# Reading the interface between a minibinder and a DUF3848 protein

Target, a DUF3848 domain-containing protein from Aneurinibacillus: MNKEQIRGFLDKARHAIFLGEELKEGTKPKTQEEYLELYETRVERDPLRETALLKEAITPLLSLYKEKWRYDNRAAELMTGNSLPEPEDEEGWLLEVYDEIMNTDTEEEWEYFVARFTS

Starting minibinder, 73 residues: SERVRRSDYRPVRETLSDDSLERIDAVIRRERARGADFRAVHYARLYARVLVVFGQVDVDVIEEVVRVVLRNL

Predicted starting complex, target first:
């Protein structure tokens, strides 16, 4: 899987989380800050649709995401003496991805998150 | 209010008050303004999460770990 494909999937995941819709050809928000602004003003929510869209977008990357998560968790164990319990099922892994994306505040942080997958 | 709801999906955020979480976030923002890179931010957040999951509720201790990581990674 090349870097352009990885970014495409992550762009779709971000769009699903913040706007609750499928990312299509055409104009999309340009920055994480813009996504956060749109999210905060959004009135209608459809959690089932949002979850389905996120799952569709991230499933091609889930194996790679788990690998990166496990690497980070090992680093945390070496530093702190403890490691986080691994999610037990797909819903748990989707929640991990959701939380990491939701806690991204700036486009620079988003680019770092993307770079973890492409480098 | 939507920011608070987003944080409710993580066990760490259910353990600490919103004020405590904001204090930790403020340390991260301050250190980023001083030049901390995003690799350091990533691990600082992770280590804070681990500390809370394993029983650290003293926000002053968590802040100091976060600050140390941000200045040394």
């Amino acid at each position: 899987m090349n870097k352009e494909q990885i970014r495409g999937f992550l762009d779709k995941a971000r769009h699903a989380i913040f706007l609750g819709e499928e990312l299509k050809e055409g104009t999309k928000p340009k920055t994480q800050e813009e996504y956060l602004e749109l999210y905060e003003t959004r009135v209608e929510r459809d959690p089932l649709r949002e979850t389905a869209l996120l799952k569709e977008a991230i499933t091609p990357l889930l194996s790679l995401y788990k690998e990166k998560w496990r690497y980070d968790n090992r680093a945390a164990e070496l530093m702190t003496g403890n490691s986080l319990p691994e999610p037990e099922d797909e819903e748990g892994w989707l929640l991990e991805v959701y939380d990491e994306i939701m806690n991204t505040d700036t486009e620079e942080e988003w680019e770092y998150f993307v770079a973890r997958f492409t480098s | 209010s939507e920011r608070v709801r987003r944080s409710d999906y993580r066990p760490v955020r259910e353990t600490l008050s919103d004020d405590s979480l904001e204090r930790i976030d403020a340390v991260i923002r301050r250190e980023r303004a001083r030049g901390a890179d995003f690799r350091a931010v990533h691990y600082a957040r992770l280590y804070a999460r681990v500390l809370v999951v394993f029983g650290q509720v003293d926000v002053d201790v968590i802040e100091e770990v976060v600050r140390v990581v941000l200045r040394n990674l």

The site spans helices and loops of the target. It combines acidic residues (Asp72, Glu96, Asp105, Glu108, Glu109) with Tyr112 and a nonpolar stretch (Ala76, Met79, Leu84). The binder meets it mainly through helix 4, with further contacts from helix 3, helix 1 and the loop after helix 1.

All structures and outcomes here are computed predictions, plausible but untested by experiment. Each variant mutates the binder and is compared with the running best, initially the starting design.

## 1. Position 54

What does histidine in place of Phe54, on helix 4, do?

Prediction: The modelled interface improves. Phenylalanine rests against target loop residues Asn82 and Ser83. Histidine keeps the Asn82 contact and hydrogen-bonds to the Ser83 backbone as the binder shifts. A polar ring probably suits this loop better than a purely hydrophobic one. His54 is carried forward.

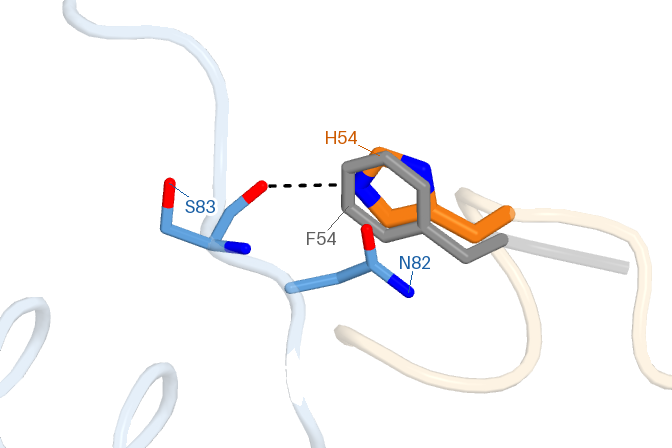
Histidine (orange) in place of Phe54 (gray), with target Asn82 and Ser83 (blue). These views use one predicted model apiece and draw its polar contacts as dashes; the text goes by what most predictions agree on, which may be fewer bonds.

## 2. Position 39

How does isoleucine in place of Arg39, early in helix 4, fare?

Prediction: Predicted affinity decreases. Both side chains lie against target Tyr112, although the binder moves, so the contacts offer no clear explanation. Arginine's flat, charged end may suit the aromatic ring and its acidic surroundings better. Arg39 stays.

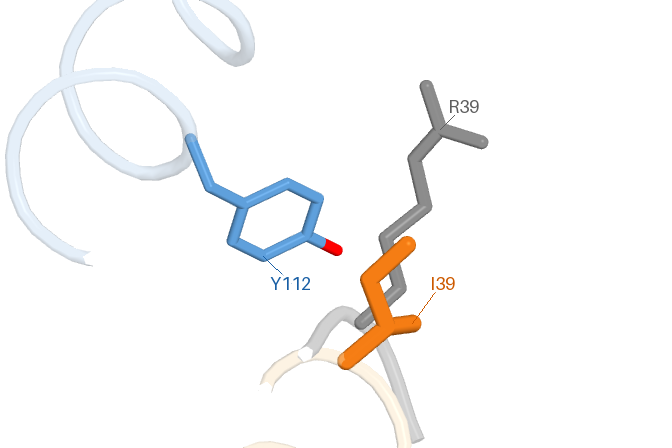
Isoleucine in place of Arg39, with target Tyr112.

## 3. Position 6

What follows from alanine in place of Arg6, on helix 1?

Prediction: The modelled interaction is essentially unchanged. Arginine leans on target Tyr39, whereas alanine, in a shifted pose, only grazes target Leu95 and Tyr98. The Tyr39 contact appears dispensable, but with nothing gained, the running best keeps Arg6.

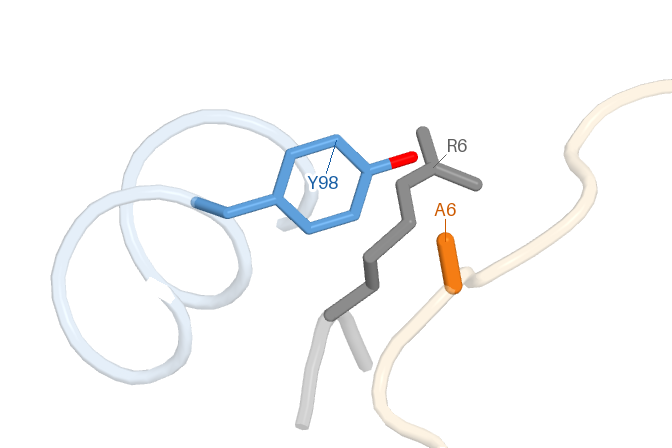
Alanine in place of Arg6, with target Tyr98 and the old binder overlaid on the new pose.

## 4. Position 38

What about alanine in place of Phe38, on helix 4?

Prediction: The modelled interaction gets much stronger. Phenylalanine contacts target Glu108 and Tyr112; alanine keeps both and adds Glu109, which binder Val41 now also touches. Binder Arg32 moves a salt bridge from target Glu108 to Asp105 and settles against Thr106. Removing the ring plausibly lets its neighbors fit the acidic patch more closely. Ala38 joins the running best.

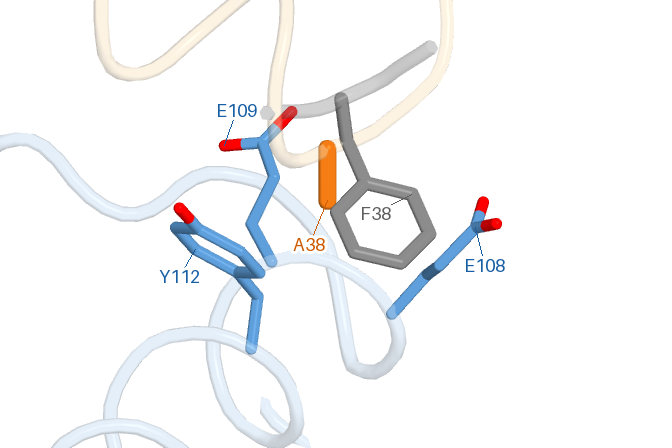
Alanine in place of Phe38, with target Glu108, Glu109 and Tyr112.

## 5. Positions 32 and 43

What happens with leucine in place of Arg32, on helix 3, and glutamine in place of Tyr43, on helix 4?

Prediction: The modelled interface deteriorates sharply. Arginine's salt bridges to target Asp105 and Glu109 vanish, and leucine only brushes Thr106 and Glu109. Tyrosine's light contacts around target Asp72 give way to nothing lasting. The lost charge is the likelier cause, though the pair does not isolate it. Neither mutation is kept.

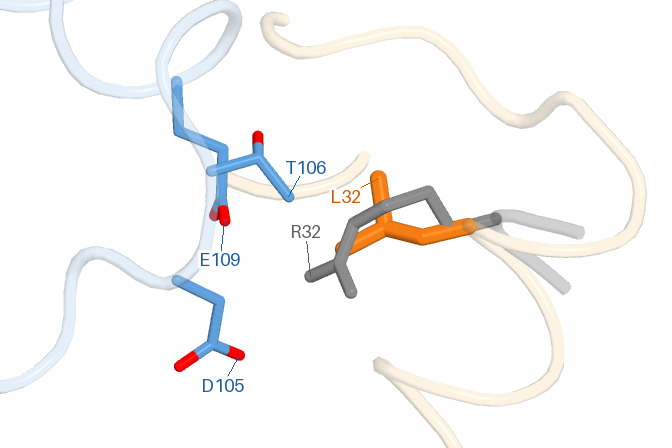
Leucine in place of Arg32, with target Asp105, Thr106 and Glu109.

## 6. Position 46

How does the complex respond to tyrosine in place of Leu46, midway along helix 4?

Prediction: The mutation is predicted to destabilize the complex greatly. Leucine sits against target Asp72 and Ala76. With tyrosine, the binder cannot be placed reliably, so its contacts are unknown. The larger ring may not fit this central spot. Leu46 remains.

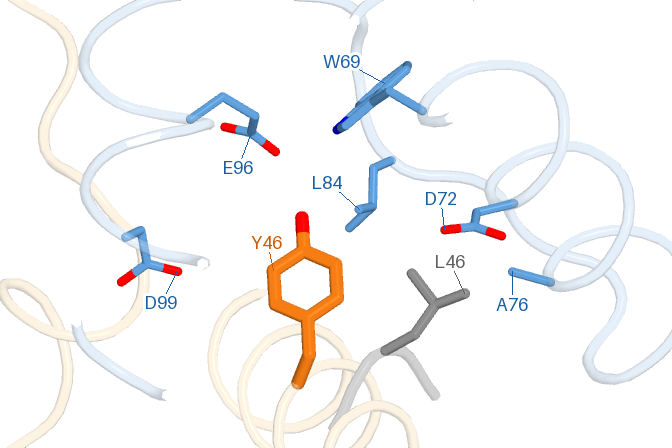
Tyrosine in place of Leu46, overlaid on the earlier pose, with target residues including Asp72, Ala76 and Leu84.

## 7. Position 43

What would you expect from arginine in place of Tyr43?

Prediction: Predicted affinity stays about level. Tyrosine only skims target Tyr71, Asp72, Ala75 and Tyr112, and arginine finds no lasting partner, while the binder shifts and trades contacts elsewhere. A nearby acid evidently does not guarantee a salt bridge. The running best retains Tyr43.

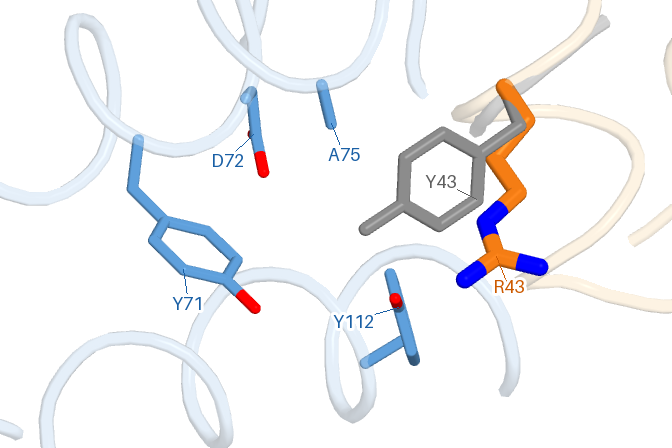
Arginine in place of Tyr43, with target Tyr71, Asp72, Ala75 and Tyr112.

## 8. Position 41

What is the effect of histidine in place of Val41, on helix 4?

Prediction: The modelled interaction gets much weaker. Histidine preserves valine's contact with target Glu109 and even adds a hydrogen bond to it, so these contacts do not explain the loss. The binder shifts, perhaps to accommodate the larger side chain. Val41 stays.

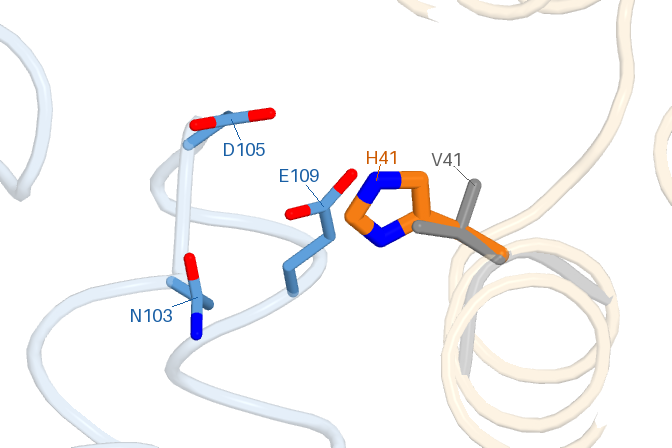
Histidine in place of Val41, with target Asn103, Asp105 and Glu109.

## 9. Positions 41 and 43

And phenylalanine in place of Val41, together with glutamine in place of Tyr43?

Prediction: Predicted affinity decreases steeply. Phenylalanine still touches target Glu109, while glutamine loses tyrosine's faint contacts. Binder His42 stops pressing against target Asp72 and gains a hydrogen bond to Glu100. Crowding at position 41 would fit the histidine result, but glutamine's share is unknown. Both mutations are dropped.

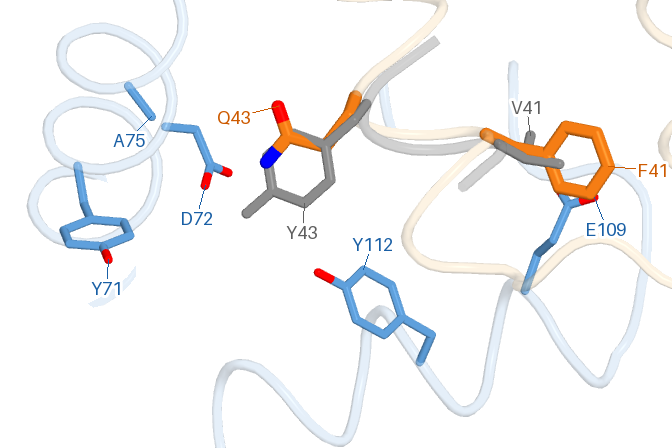
Phenylalanine in place of Val41 and glutamine in place of Tyr43, with target residues including Asp72 and Glu109.

## 10. Position 41

Where does arginine in place of Val41 lead?

Prediction: The modelled interface deteriorates. Arginine adds a salt bridge to the existing contact with target Glu109, but the pose changes: binder His42 loses its packing against target Asp72, and binder Arg45 its hydrogen bond to target Asn103. Matching charge may partly offset the extra bulk, since the loss is smaller than with histidine. Valine is retained.

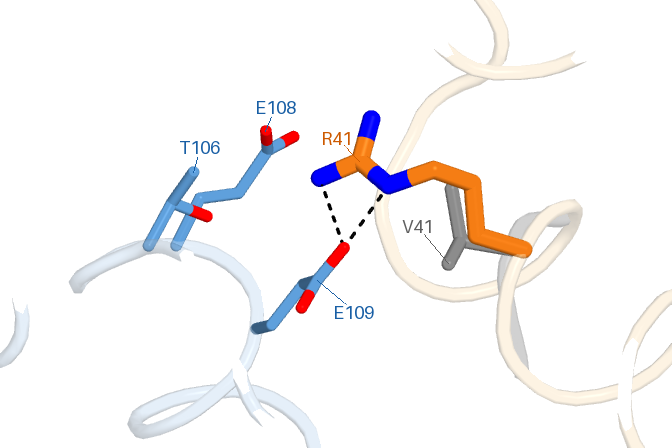
Arginine in place of Val41, with target Thr106, Glu108 and Glu109.

## 11. Positions 32 and 47

What comes of serine in place of Arg32 and, on helix 4, methionine in place of Tyr47?

Prediction: Together they are predicted to destabilize the complex. Serine hydrogen-bonds to target Glu109 but cannot reproduce arginine's salt bridges. Tyrosine covers target Ala76, Met79 and Thr80, whereas methionine reaches only Ala76. Lost charge pairing, reduced coverage or both could be responsible. The running best stands.

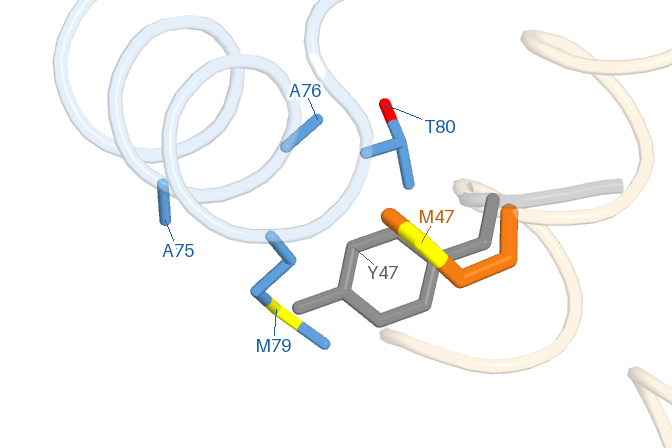
Methionine in place of Tyr47, with target Ala75, Ala76, Met79 and Thr80.

## 12. Positions 42 and 46

How does helix 4 fare with arginine in place of His42 and alanine in place of Leu46?

Prediction: There is a large decrease in predicted affinity. In the running best, His42 hydrogen-bonds to target Asp72 and touches Tyr112, while Leu46 meets target Asp72 and Ala76. The variant has no trustworthy pose to compare. Disturbing the fit around Asp72 may be costly, but neither mutation can be blamed alone, and neither is kept.

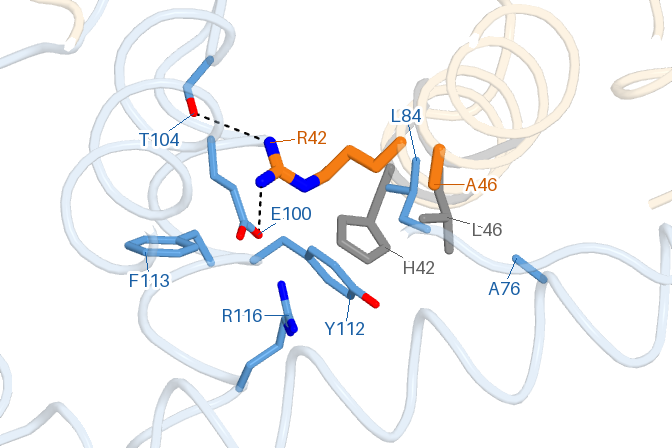
Arginine in place of His42 and alanine in place of Leu46, with target residues including Ala76, Leu84, Glu100 and Tyr112.

## 13. Positions 39 and 46

What about tryptophan in place of Arg39, with asparagine in place of Leu46?

Prediction: The modelled interaction becomes far weaker. The binder's placement is uncertain, leaving it unclear what replaces the contacts with target Tyr112, Asp72 and Ala76. Every replacement of Leu46 so far shares this uncertainty, suggesting that leucine's size and nonpolar shape matter, though losing Arg39 may contribute. Both original residues stay.

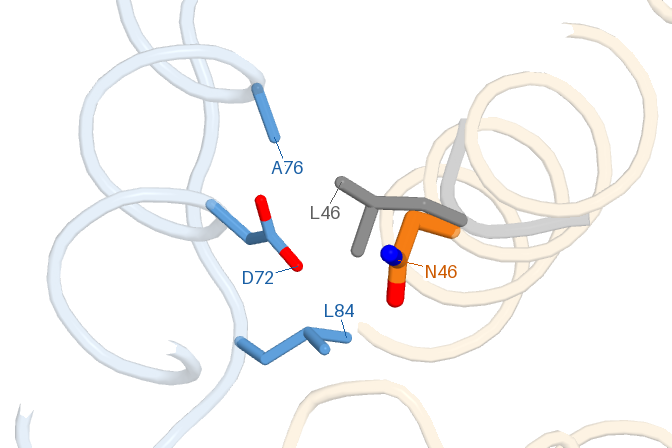
Asparagine in place of Leu46, overlaid on the earlier pose, with target Asp72, Ala76 and Leu84.

## 14. Position 37

What does tyrosine in place of Asp37, in the loop before helix 4, do?

Prediction: The modelled interface deteriorates markedly. Aspartate hardly reaches target Glu108, and tyrosine makes fuller contact with it. However, binder Arg32 loses its hold on target Asp105, Thr106 and Glu109. The local gain probably cannot pay for the lost salt bridges. Asp37 remains.

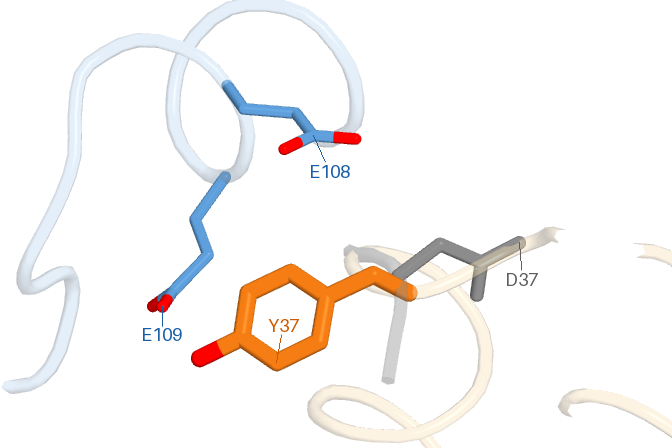
Tyrosine in place of Asp37, with target Glu108 and Glu109.

## 15. Positions 8 and 45

What happens with phenylalanine in place of Asp8, in the loop after helix 1, and lysine in place of Arg45, on helix 4?

Prediction: The pair is predicted to stabilize the complex greatly. Lysine keeps arginine's salt bridge to target Asp105 and hydrogen bond to the Asn103 backbone, though not its packing against Asn103. Phenylalanine lightly touches target Asp99 and Asn103, where aspartate has no regular partner.

Nearby, binder Ser7 now hydrogen-bonds to target Asp105, binder Tyr9 meets target Glu100, and the backbone of binder Arg10 hydrogen-bonds to target Asp99. Removing a negative charge may let this segment approach the acidic surface, but the credit belongs to the pair. Both are carried forward.

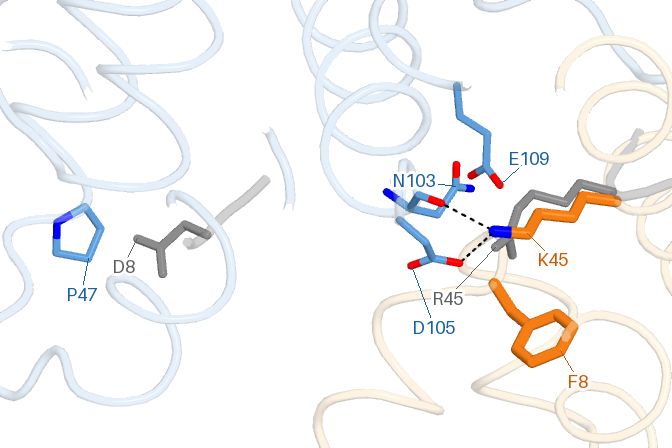
Phenylalanine in place of Asp8 and lysine in place of Arg45, with target Pro47, Asn103, Asp105 and Glu109.

## 16. Position 38

How does tyrosine in place of Ala38 compare?

Prediction: Predicted affinity decreases. Tyrosine touches target Glu108, Glu109 and Tyr112, just as alanine does. Yet binder Ser7 and Arg32 lose their bonds to target Asp105, and Arg32 leaves target Thr106. As with phenylalanine, a ring here seems to hinder other contacts. Ala38 stays.

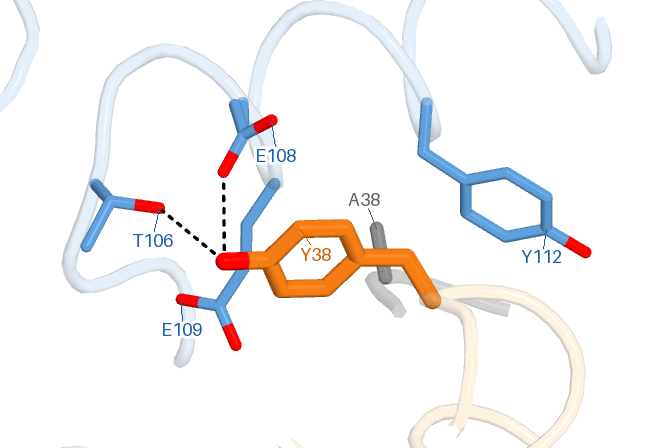
Tyrosine in place of Ala38, with target Thr106, Glu108, Glu109 and Tyr112.

## 17. Position 38

What would you expect from arginine in place of Ala38?

Prediction: The modelled interaction gets weaker. Arginine keeps contact with target Glu108 and Tyr112, loses Glu109 and forms no salt bridge itself. Binder Arg32 abandons target Asp105, Thr106 and Glu109 for Glu108. Size appears to matter more than charge here, and alanine is retained.

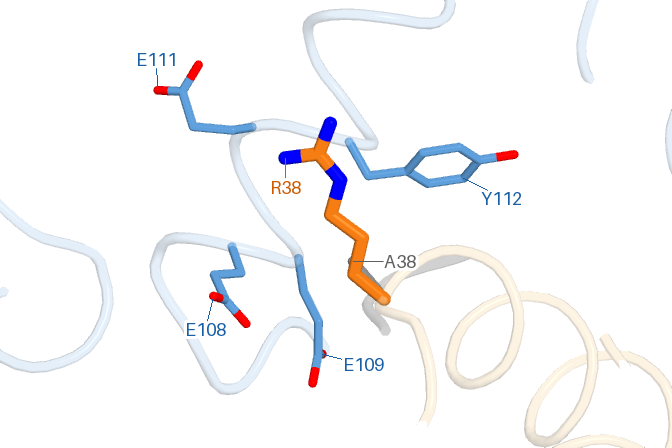
Arginine in place of Ala38, with target Glu108, Glu109, Glu111 and Tyr112.

## What this target wants from a binder

The overall best is variant 15, carrying Phe8, Ala38, Lys45 and His54. Its interface is confidently modelled, and its predicted affinity is far above that of the start.

Its sequence: SERVRRSFYRPVRETLSDDSLERIDAVIRRERARGADARAVHYAKLYARVLVVHGQVDVDVIEEVVRVVLRNL

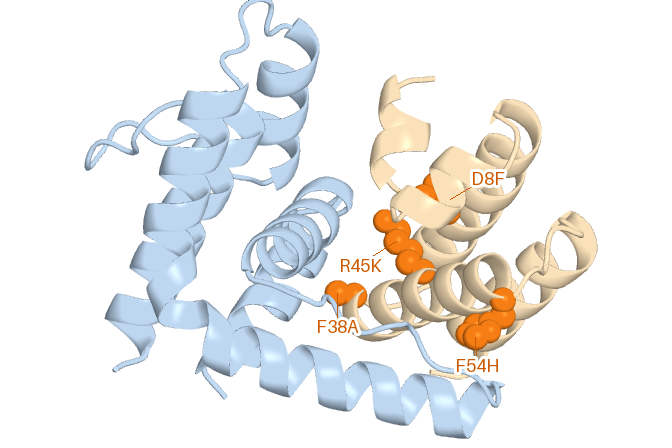
The whole final complex, with the target pale blue, the binder pale orange and side chains that differ from the start as orange spheres.

The predictions favor an interface carried by helix 4. At its center, binder His42 hydrogen-bonds to target Asp72, beside the medium-sized, nonpolar Leu46. The binder's aromatic Tyr47 covers target Ala76, Met79 and Thr80, while binder Arg49, Val50 and Val53 gather around target Leu84. Toward the ends, arginine is preferred to isoleucine at 39, against target Tyr112, and a hydrogen-bonding ring is preferred at 54, by the target's Ser83 backbone.

They also favor well-placed positive charge: binder Arg32 and Lys45 at the target's Asp105 and Glu109 patch, Arg49 at target Glu96, and Arg13 at target Asp99. Phe8 and Lys45 are supported as a pair, while positions 6 and 43 each tolerate the single mutation tried.

The predictions argue against replacing Leu46, putting tyrosine at 37, or exchanging the small Ala38 and Val41 for bulky side chains. Beside this acidic patch, a compact residue that leaves its neighbors' bonds intact is expected to serve better than a large one, even one that adds a bond of its own.